# Designing a minibinder for a GNAT acetyltransferase

The target is a GNAT superfamily N-acetyltransferase from Granulicella aggregans.

Target sequence: MSSGFPVSAPIIVEDPAVLQQVGRLRILAWEADGELPSFAPRAEVWIDEHDSHAVNWVILCDGLPIAAARLCVHKRISELPDIASLIGYEDSLVPPVAAFTRLVVSPAFRGRGLSKELDGMRLAAAQEEGCRSAVVVTHVPARMRQLRAAGFRNLGESHHRTVTFAPSCVFSRDIGGVEMVPEGGDTWL

Starting binder, 84 residues: GLRAMLLNIIEKDPKFKKQIEEVYKIDPEEVEKIIDRTEQGIKDILKSVGLLKKKVPEELTIAAMKTILQDPLNLFFGLPASNF

This is the structural model for those sequences.
Amino acid sequence: MSSGFPVSAPIIVEDPAVLQQVGRLRILAWEADGELPSFAPRAEVWIDEHDSHAVNWVILCDGLPIAAARLCVHKRISELPDIASLIGYEDSLVPPVAAFTRLVVSPAFRGRGLSKELDGMRLAAAQEEGCRSAVVVTHVPARMRQLRAAGFRNLGESHHRTVTFAPSCVFSRDIGGVEMVPEGGDTWL
Amino acid sequence: GLRAMLLNIIEKDPKFKKQIEEVYKIDPEEVEKIIDRTEQGIKDILKSVGLLKKKVPEELTIAAMKTILQDPLNLFFGLPASNF
């Protein structure tokens, strides 16, 4: 059983310095899992153009980011982050689309339900913004199980491979009053 | 076809145009490799989607090409500066 150091509730990132620390966490967490995806920058800090108008949440331990997640809302499917991974599934995405991206949890803090808590924050914000659908891409089998428990459907394998060791799958769910706050199973990730 | 579309994206997008010009200054032969790799990446996606009897709208093809083009550019500029 993970007895963790205390962590904060999820908070919205407003300080540019904290966003930079989240950018470092994105790199470190992915490297700990084996490799960066093809769309990651080859740098120590992973920030992209979507971060300027996304909502980012962070969970802190002793003032340092140990988990983070991003919500991007788009009315046009062609503007979604990592659109290459979504090609072929666009008919299943009803705008406004909530793209759930950049979910990272430091390995030492996994198994405590942090990813589920961040999913809940993003889903609630997406509902508040009037999104009609949500989309997630993942290659991680445990994340896929978590998404299915949260009411996402597996649409199929992405036609664009971003890590060398596993295919990714595209998951979507409708937003609009049905399962607005899914009751999850295991929150491991 | 797809190559002509990709070259037009590079010419019309100031970010990609600048990045490709920077590649050319460092290693002129790498420009063709980057274009070839990007073209192949989008061809693979379209082939895979085509097996499902779906056609991809041009707008989405263009958006995907921009995303895929960034991959080899990241690799080129990151590899020489692997001092991170």

Every structure and binding effect described here is a computational prediction, with no experimental measurement behind it.

## Binder helices 3 and 4

Does T67Q improve the binder's affinity for the target? Yes, predicted affinity improves. On binder helix 4, Thr67 rests against the target's Ala84. The longer glutamine keeps that contact and adds hydrogen bonds to the target's Asp82 and the backbone of Ile83 and Ala84, so its reach probably helps. This mutant becomes the reference, the best design so far, on which further mutations are made.

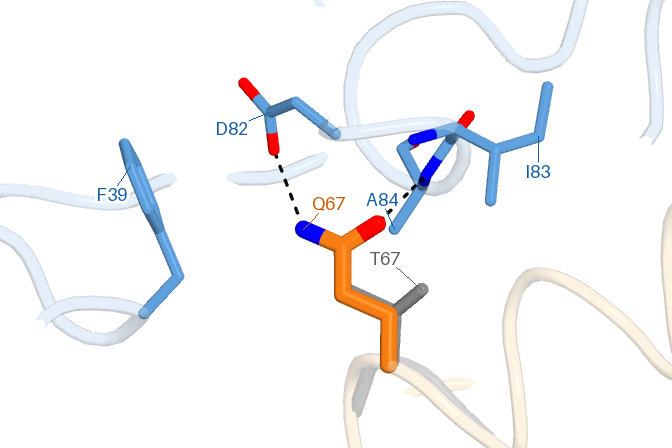
T67Q near target Phe39, Asp82, Ile83 and Ala84, with the old side chain gray, the new one orange and target residues blue. Throughout, dashed lines are the polar contacts of just the one model drawn; the text goes by what most predictions agree on, which may be fewer bonds.

Is binding lost with L52T? No, it is predicted to be preserved. Leu52, on binder helix 3, only grazes the target's His159, and threonine does likewise. There seems little to gain or lose at so marginal a contact, and the reference keeps leucine.

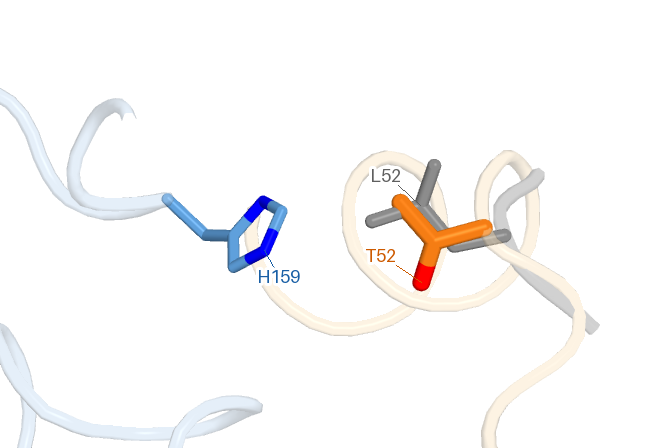
L52T beside target His159.

Is binding enhanced by S48G? No, modelled binding is diminished. The binder's Ser48 lies against the target's His159 and hydrogen bonds to it. Glycine has no hydroxyl to offer and hardly reaches the histidine, which may explain the loss, though it also tends to destabilize helices. Serine stays.

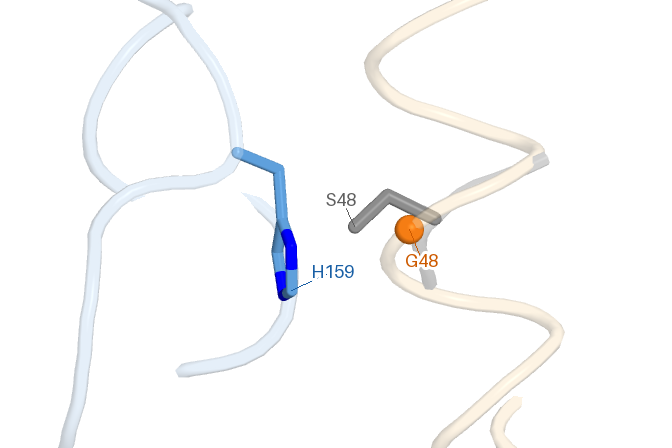
S48G beside target His159.

How does the I68H mutant compare with the reference? Its predicted affinity falls far short. Ile68, on binder helix 4, sits against the target's Ala84 and His160. Histidine forms a hydrogen bond to His160 but leaves Ala84, and the binder shifts on the target. A polar ring seems a poor substitute for an aliphatic side chain here, even with the new bond.

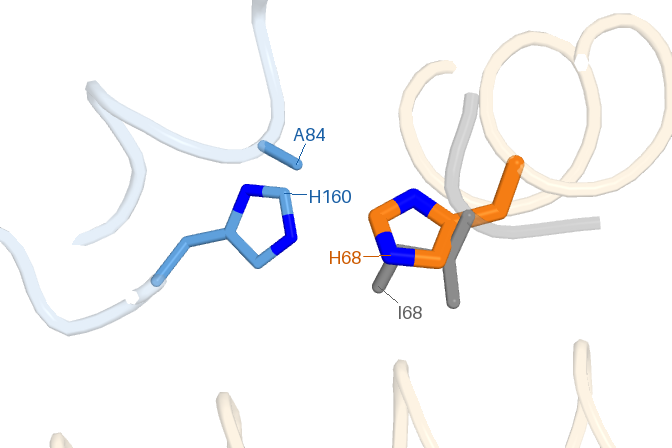
I68H with target Ala84 and His160.

Would A64F be a step backward? Yes, computed binding worsens sharply. The methyl group of binder Ala64 nestles against the target's Ala84 and Ile87. Phenylalanine also reaches target Ile83, but the binder moves, and a new salt bridge from its Lys54 to target Asp91 does not rescue it. The ring is probably too large for the space.

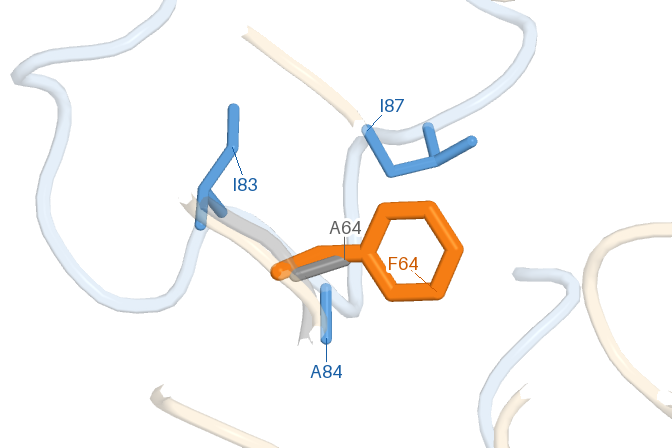
A64F among target Ile83, Ala84 and Ile87.

Is it worth combining S48V and A64M? Probably not, as binding is predicted to fall steeply. Binder Val48 still touches the target's His159 but cannot make serine's hydrogen bond. Binder Met64 meets the same target residues as alanine, Ala84 and Ile87, with much more bulk. The lost bond, crowding or both could be responsible, and neither mutation is kept.

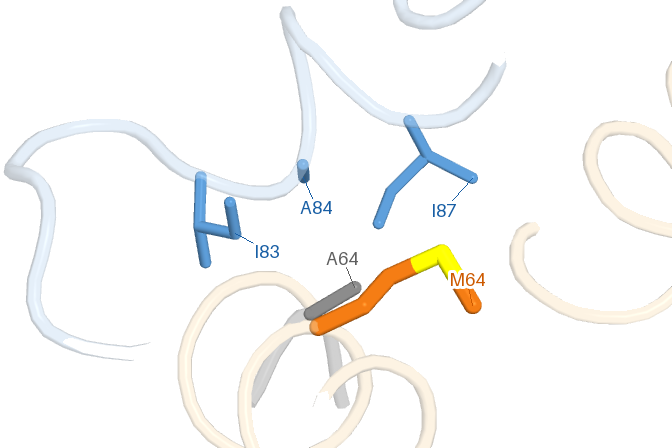
A64M among target Ile83, Ala84 and Ile87.

Could A63N improve affinity? No, predicted affinity drops a long way. Ala63, on binder helix 4, fits against the target's Ser78 and Ile83. Asparagine trades that packing for a hydrogen bond to the backbone of Ser78. A snug nonpolar contact is apparently worth more here, perhaps because an amide must shed water to enter the interface.

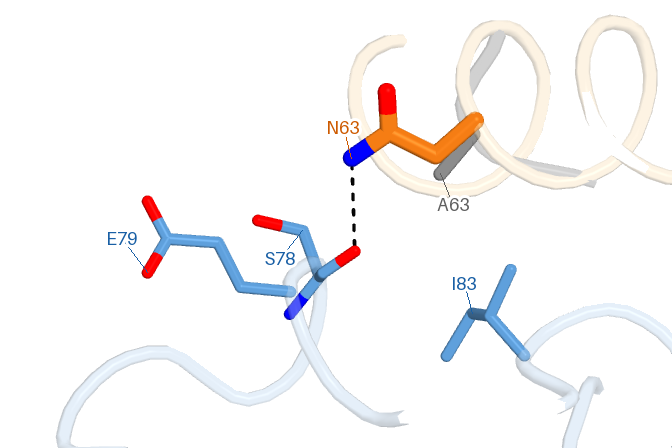
A63N near target Ser78, Glu79 and Ile83.

## Around the target's His159 to Val163 loop

Is binding lost with P72V? No, a gain is predicted. Pro72, on binder helix 4, has no consistent target contact, whereas valine brushes the target's Thr162 and Val163. Elsewhere, binder Arg37 gains a hydrogen bond to the Thr162 backbone, binder Ile68 reaches Thr162, and binder Lys15 settles against target Glu49. The binder's Gln67 loses its bonds to the target backbone.

Valine's own contacts are light, so the benefit may come from relieving the helix of a proline. P72V joins T67Q in the reference.

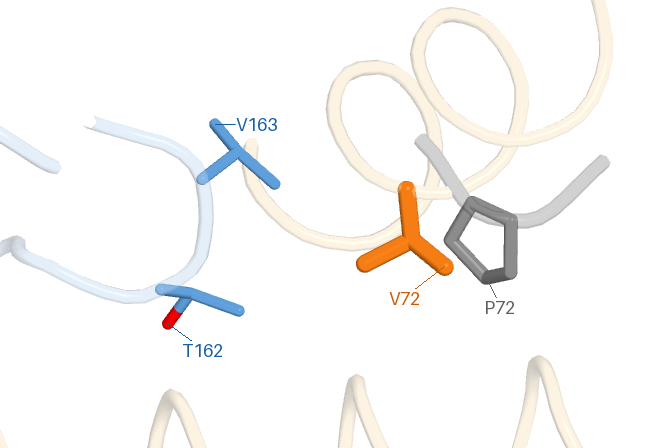
P72V beside target Thr162 and Val163.

Is binding enhanced by pairing I45G with F84H? No, it is predicted to weaken. Ile45, on binder helix 3, spans the target's Ala84, Ile87, His159 and His160, while glycine only skims His159. At the binder's C-terminus, His84 keeps phenylalanine's contact with target Trp30 but exchanges Glu35 for His139. Losing the isoleucine's packing is a plausible cause, although the two effects cannot be separated.

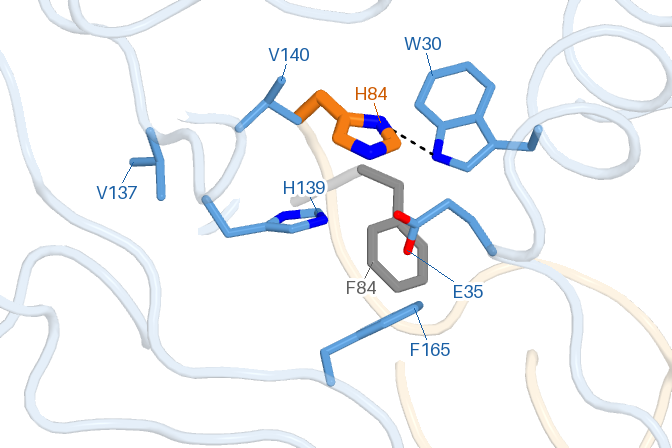
F84H with target residues including Trp30, Glu35 and His139.

How does a mutant with L52A and Q67T compare with the reference? It matches closely in predicted affinity. Binder Ala52 gives up a faint contact with target His159, and binder Thr67 keeps touching target Asp82 and Ala84 but not Ile83. Glutamine's earlier hydrogen bonds are already absent in the reference, so its advantage may have faded, though L52A could mask a loss. The reference retains Leu52 and Gln67.

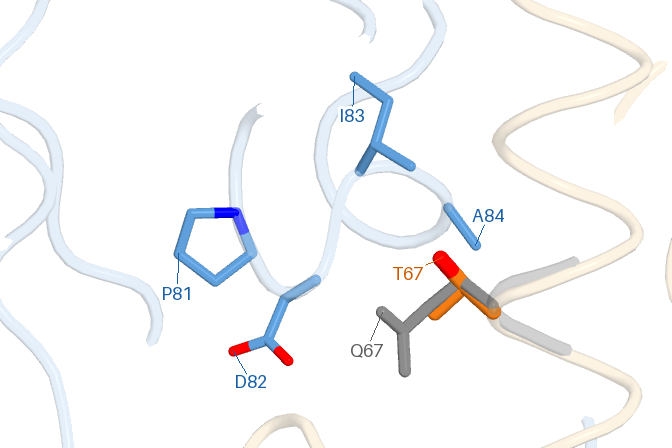
Q67T near target Pro81, Asp82, Ile83 and Ala84.

Would I68V be a step backward? No, the prediction is more like standing still. One carbon smaller than isoleucine, valine lets go of the target's Ala84 but holds on to His160 and Thr162. This suggests that histidine's trouble at this position lies in its shape or polarity more than in leaving Ala84. Isoleucine stays.

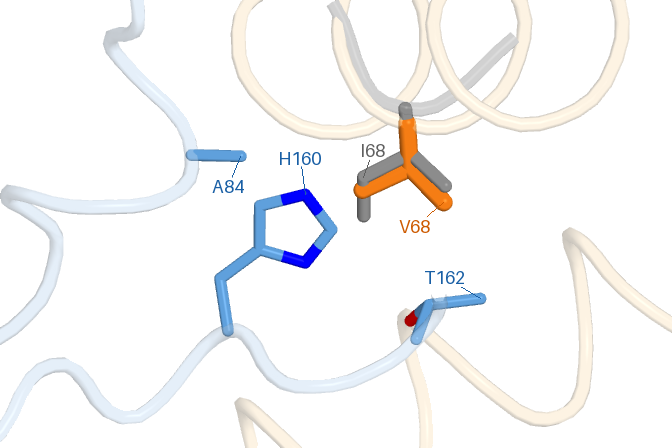
I68V with target Ala84, His160 and Thr162.

What about I45R, is it worth making? Probably not, since binding is predicted to fall. Where isoleucine contacts the target's Ala84, Ile87, His159 and His160, arginine keeps only His160. The salt bridge from binder Lys15 to target Glu49 also goes. Like the glycine mutant, this one is consistent with a need for nonpolar bulk at binder position 45.

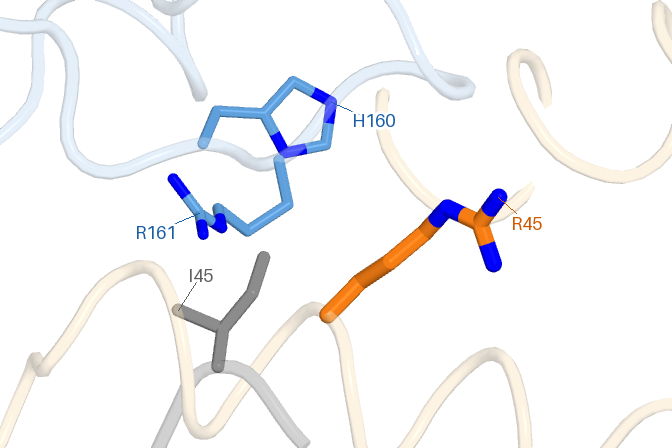
I45R near target His160 and Arg161, with the old binder laid onto the new pose.

## The far end of binder helix 4

Does F77M improve affinity? No, computed affinity is steady. The binder's Phe77 makes no lasting contact with the target, and methionine only just reaches the target's Pro41 and Ala43. The position appears peripheral, and the reference is unchanged.

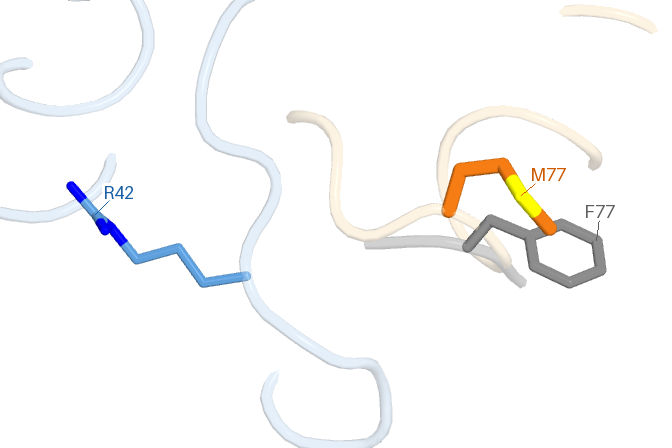
F77M near target Arg42.

Is binding lost with L75Y? Yes, predicted binding declines heavily. Both leucine and tyrosine lie against the target's Pro37, Phe39 and Val163, so the immediate partners do not explain the drop. A larger ring with a hydroxyl may fit this nonpolar patch poorly. Contacts also change elsewhere, including loss of the bond from binder Arg37 to the backbone of target Thr162. Leucine stays.

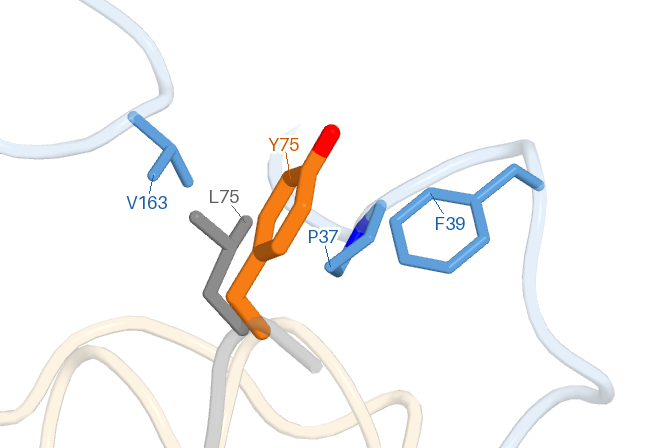
L75Y against target Pro37, Phe39 and Val163.

## The patch at target Ala84 and Ile87

Is binding enhanced by I42M together with I45L? Yes, it is predicted to be stronger. Binder position 42 has no regular target contact before or after, and binder Leu45 keeps isoleucine's target partners, Ala84, Ile87, His159 and His160. Nearby, binder Leu60 gains a contact with target Ile87. A subtle repacking may be at work, but neither mutation can be credited alone. Both enter the reference.

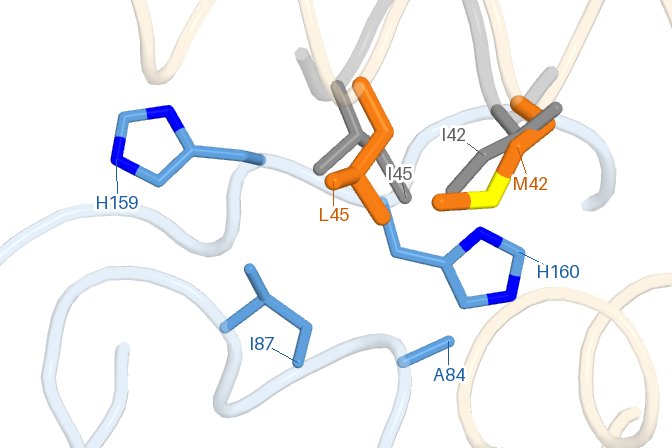
I45L and I42M with target Ala84, Ile87, His159 and His160.

How does the A64E mutant compare with the reference? It falls far short in predicted affinity. Alanine tucks against the target's Ala84 and Ile87, but the glutamate mutant cannot be placed reliably, so its contacts are unknown. As with phenylalanine and methionine, size is a likely problem, and burying a charge could add to it. Alanine stays.

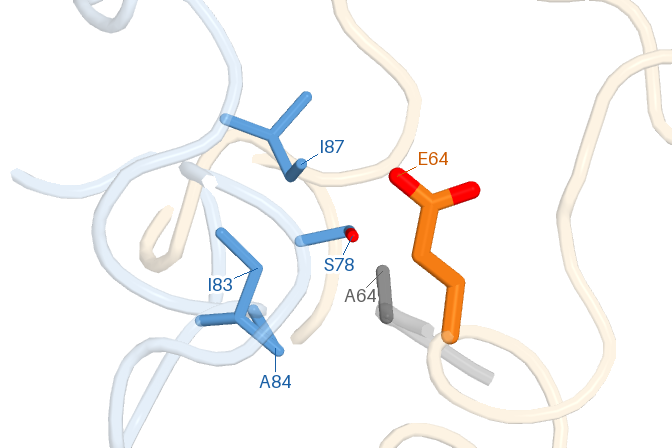
A64E laid onto the earlier design's pose, near target Ser78, Ile83, Ala84 and Ile87.

## The whole interface

The best design carries I42M, I45L, T67Q and P72V. It is predicted to bind far better than the starting binder, and its interface is modelled with confidence.

Final sequence: GLRAMLLNIIEKDPKFKKQIEEVYKIDPEEVEKIIDRTEQGMKDLLKSVGLLKKKVPEELTIAAMKQILQDVLNLFFGLPASNF

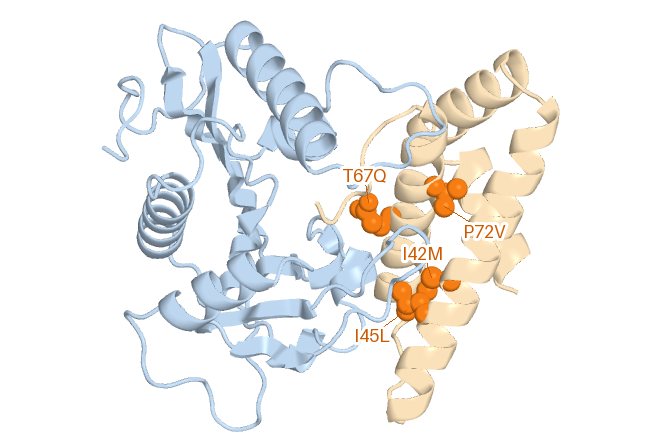
The final complex, with the target pale blue, the binder pale orange and side chains that differ from the start as orange spheres.

The predictions favor close nonpolar packing against the target's Ile83, Ala84, Ile87, His159 and His160. On the binder, that means an aliphatic residue at 45 (best as leucine alongside Met42), isoleucine or valine at 68, and small alanines at 63 and 64. Leucine at 75 suits the patch at target Pro37 and Val163, and valine is preferred to proline at 72.

Among the binder's polar residues, they favor Ser48, which hydrogen bonds to target His159, and Gln67 beside target Asp82, though the glutamine's benefit may depend on its surroundings. Binder positions 52 and 77 tolerate the mutations tried. The changes to avoid, by these predictions, are bulk or charge at 64, asparagine at 63, histidine at 68, tyrosine at 75, arginine at 45 and glycine at 48.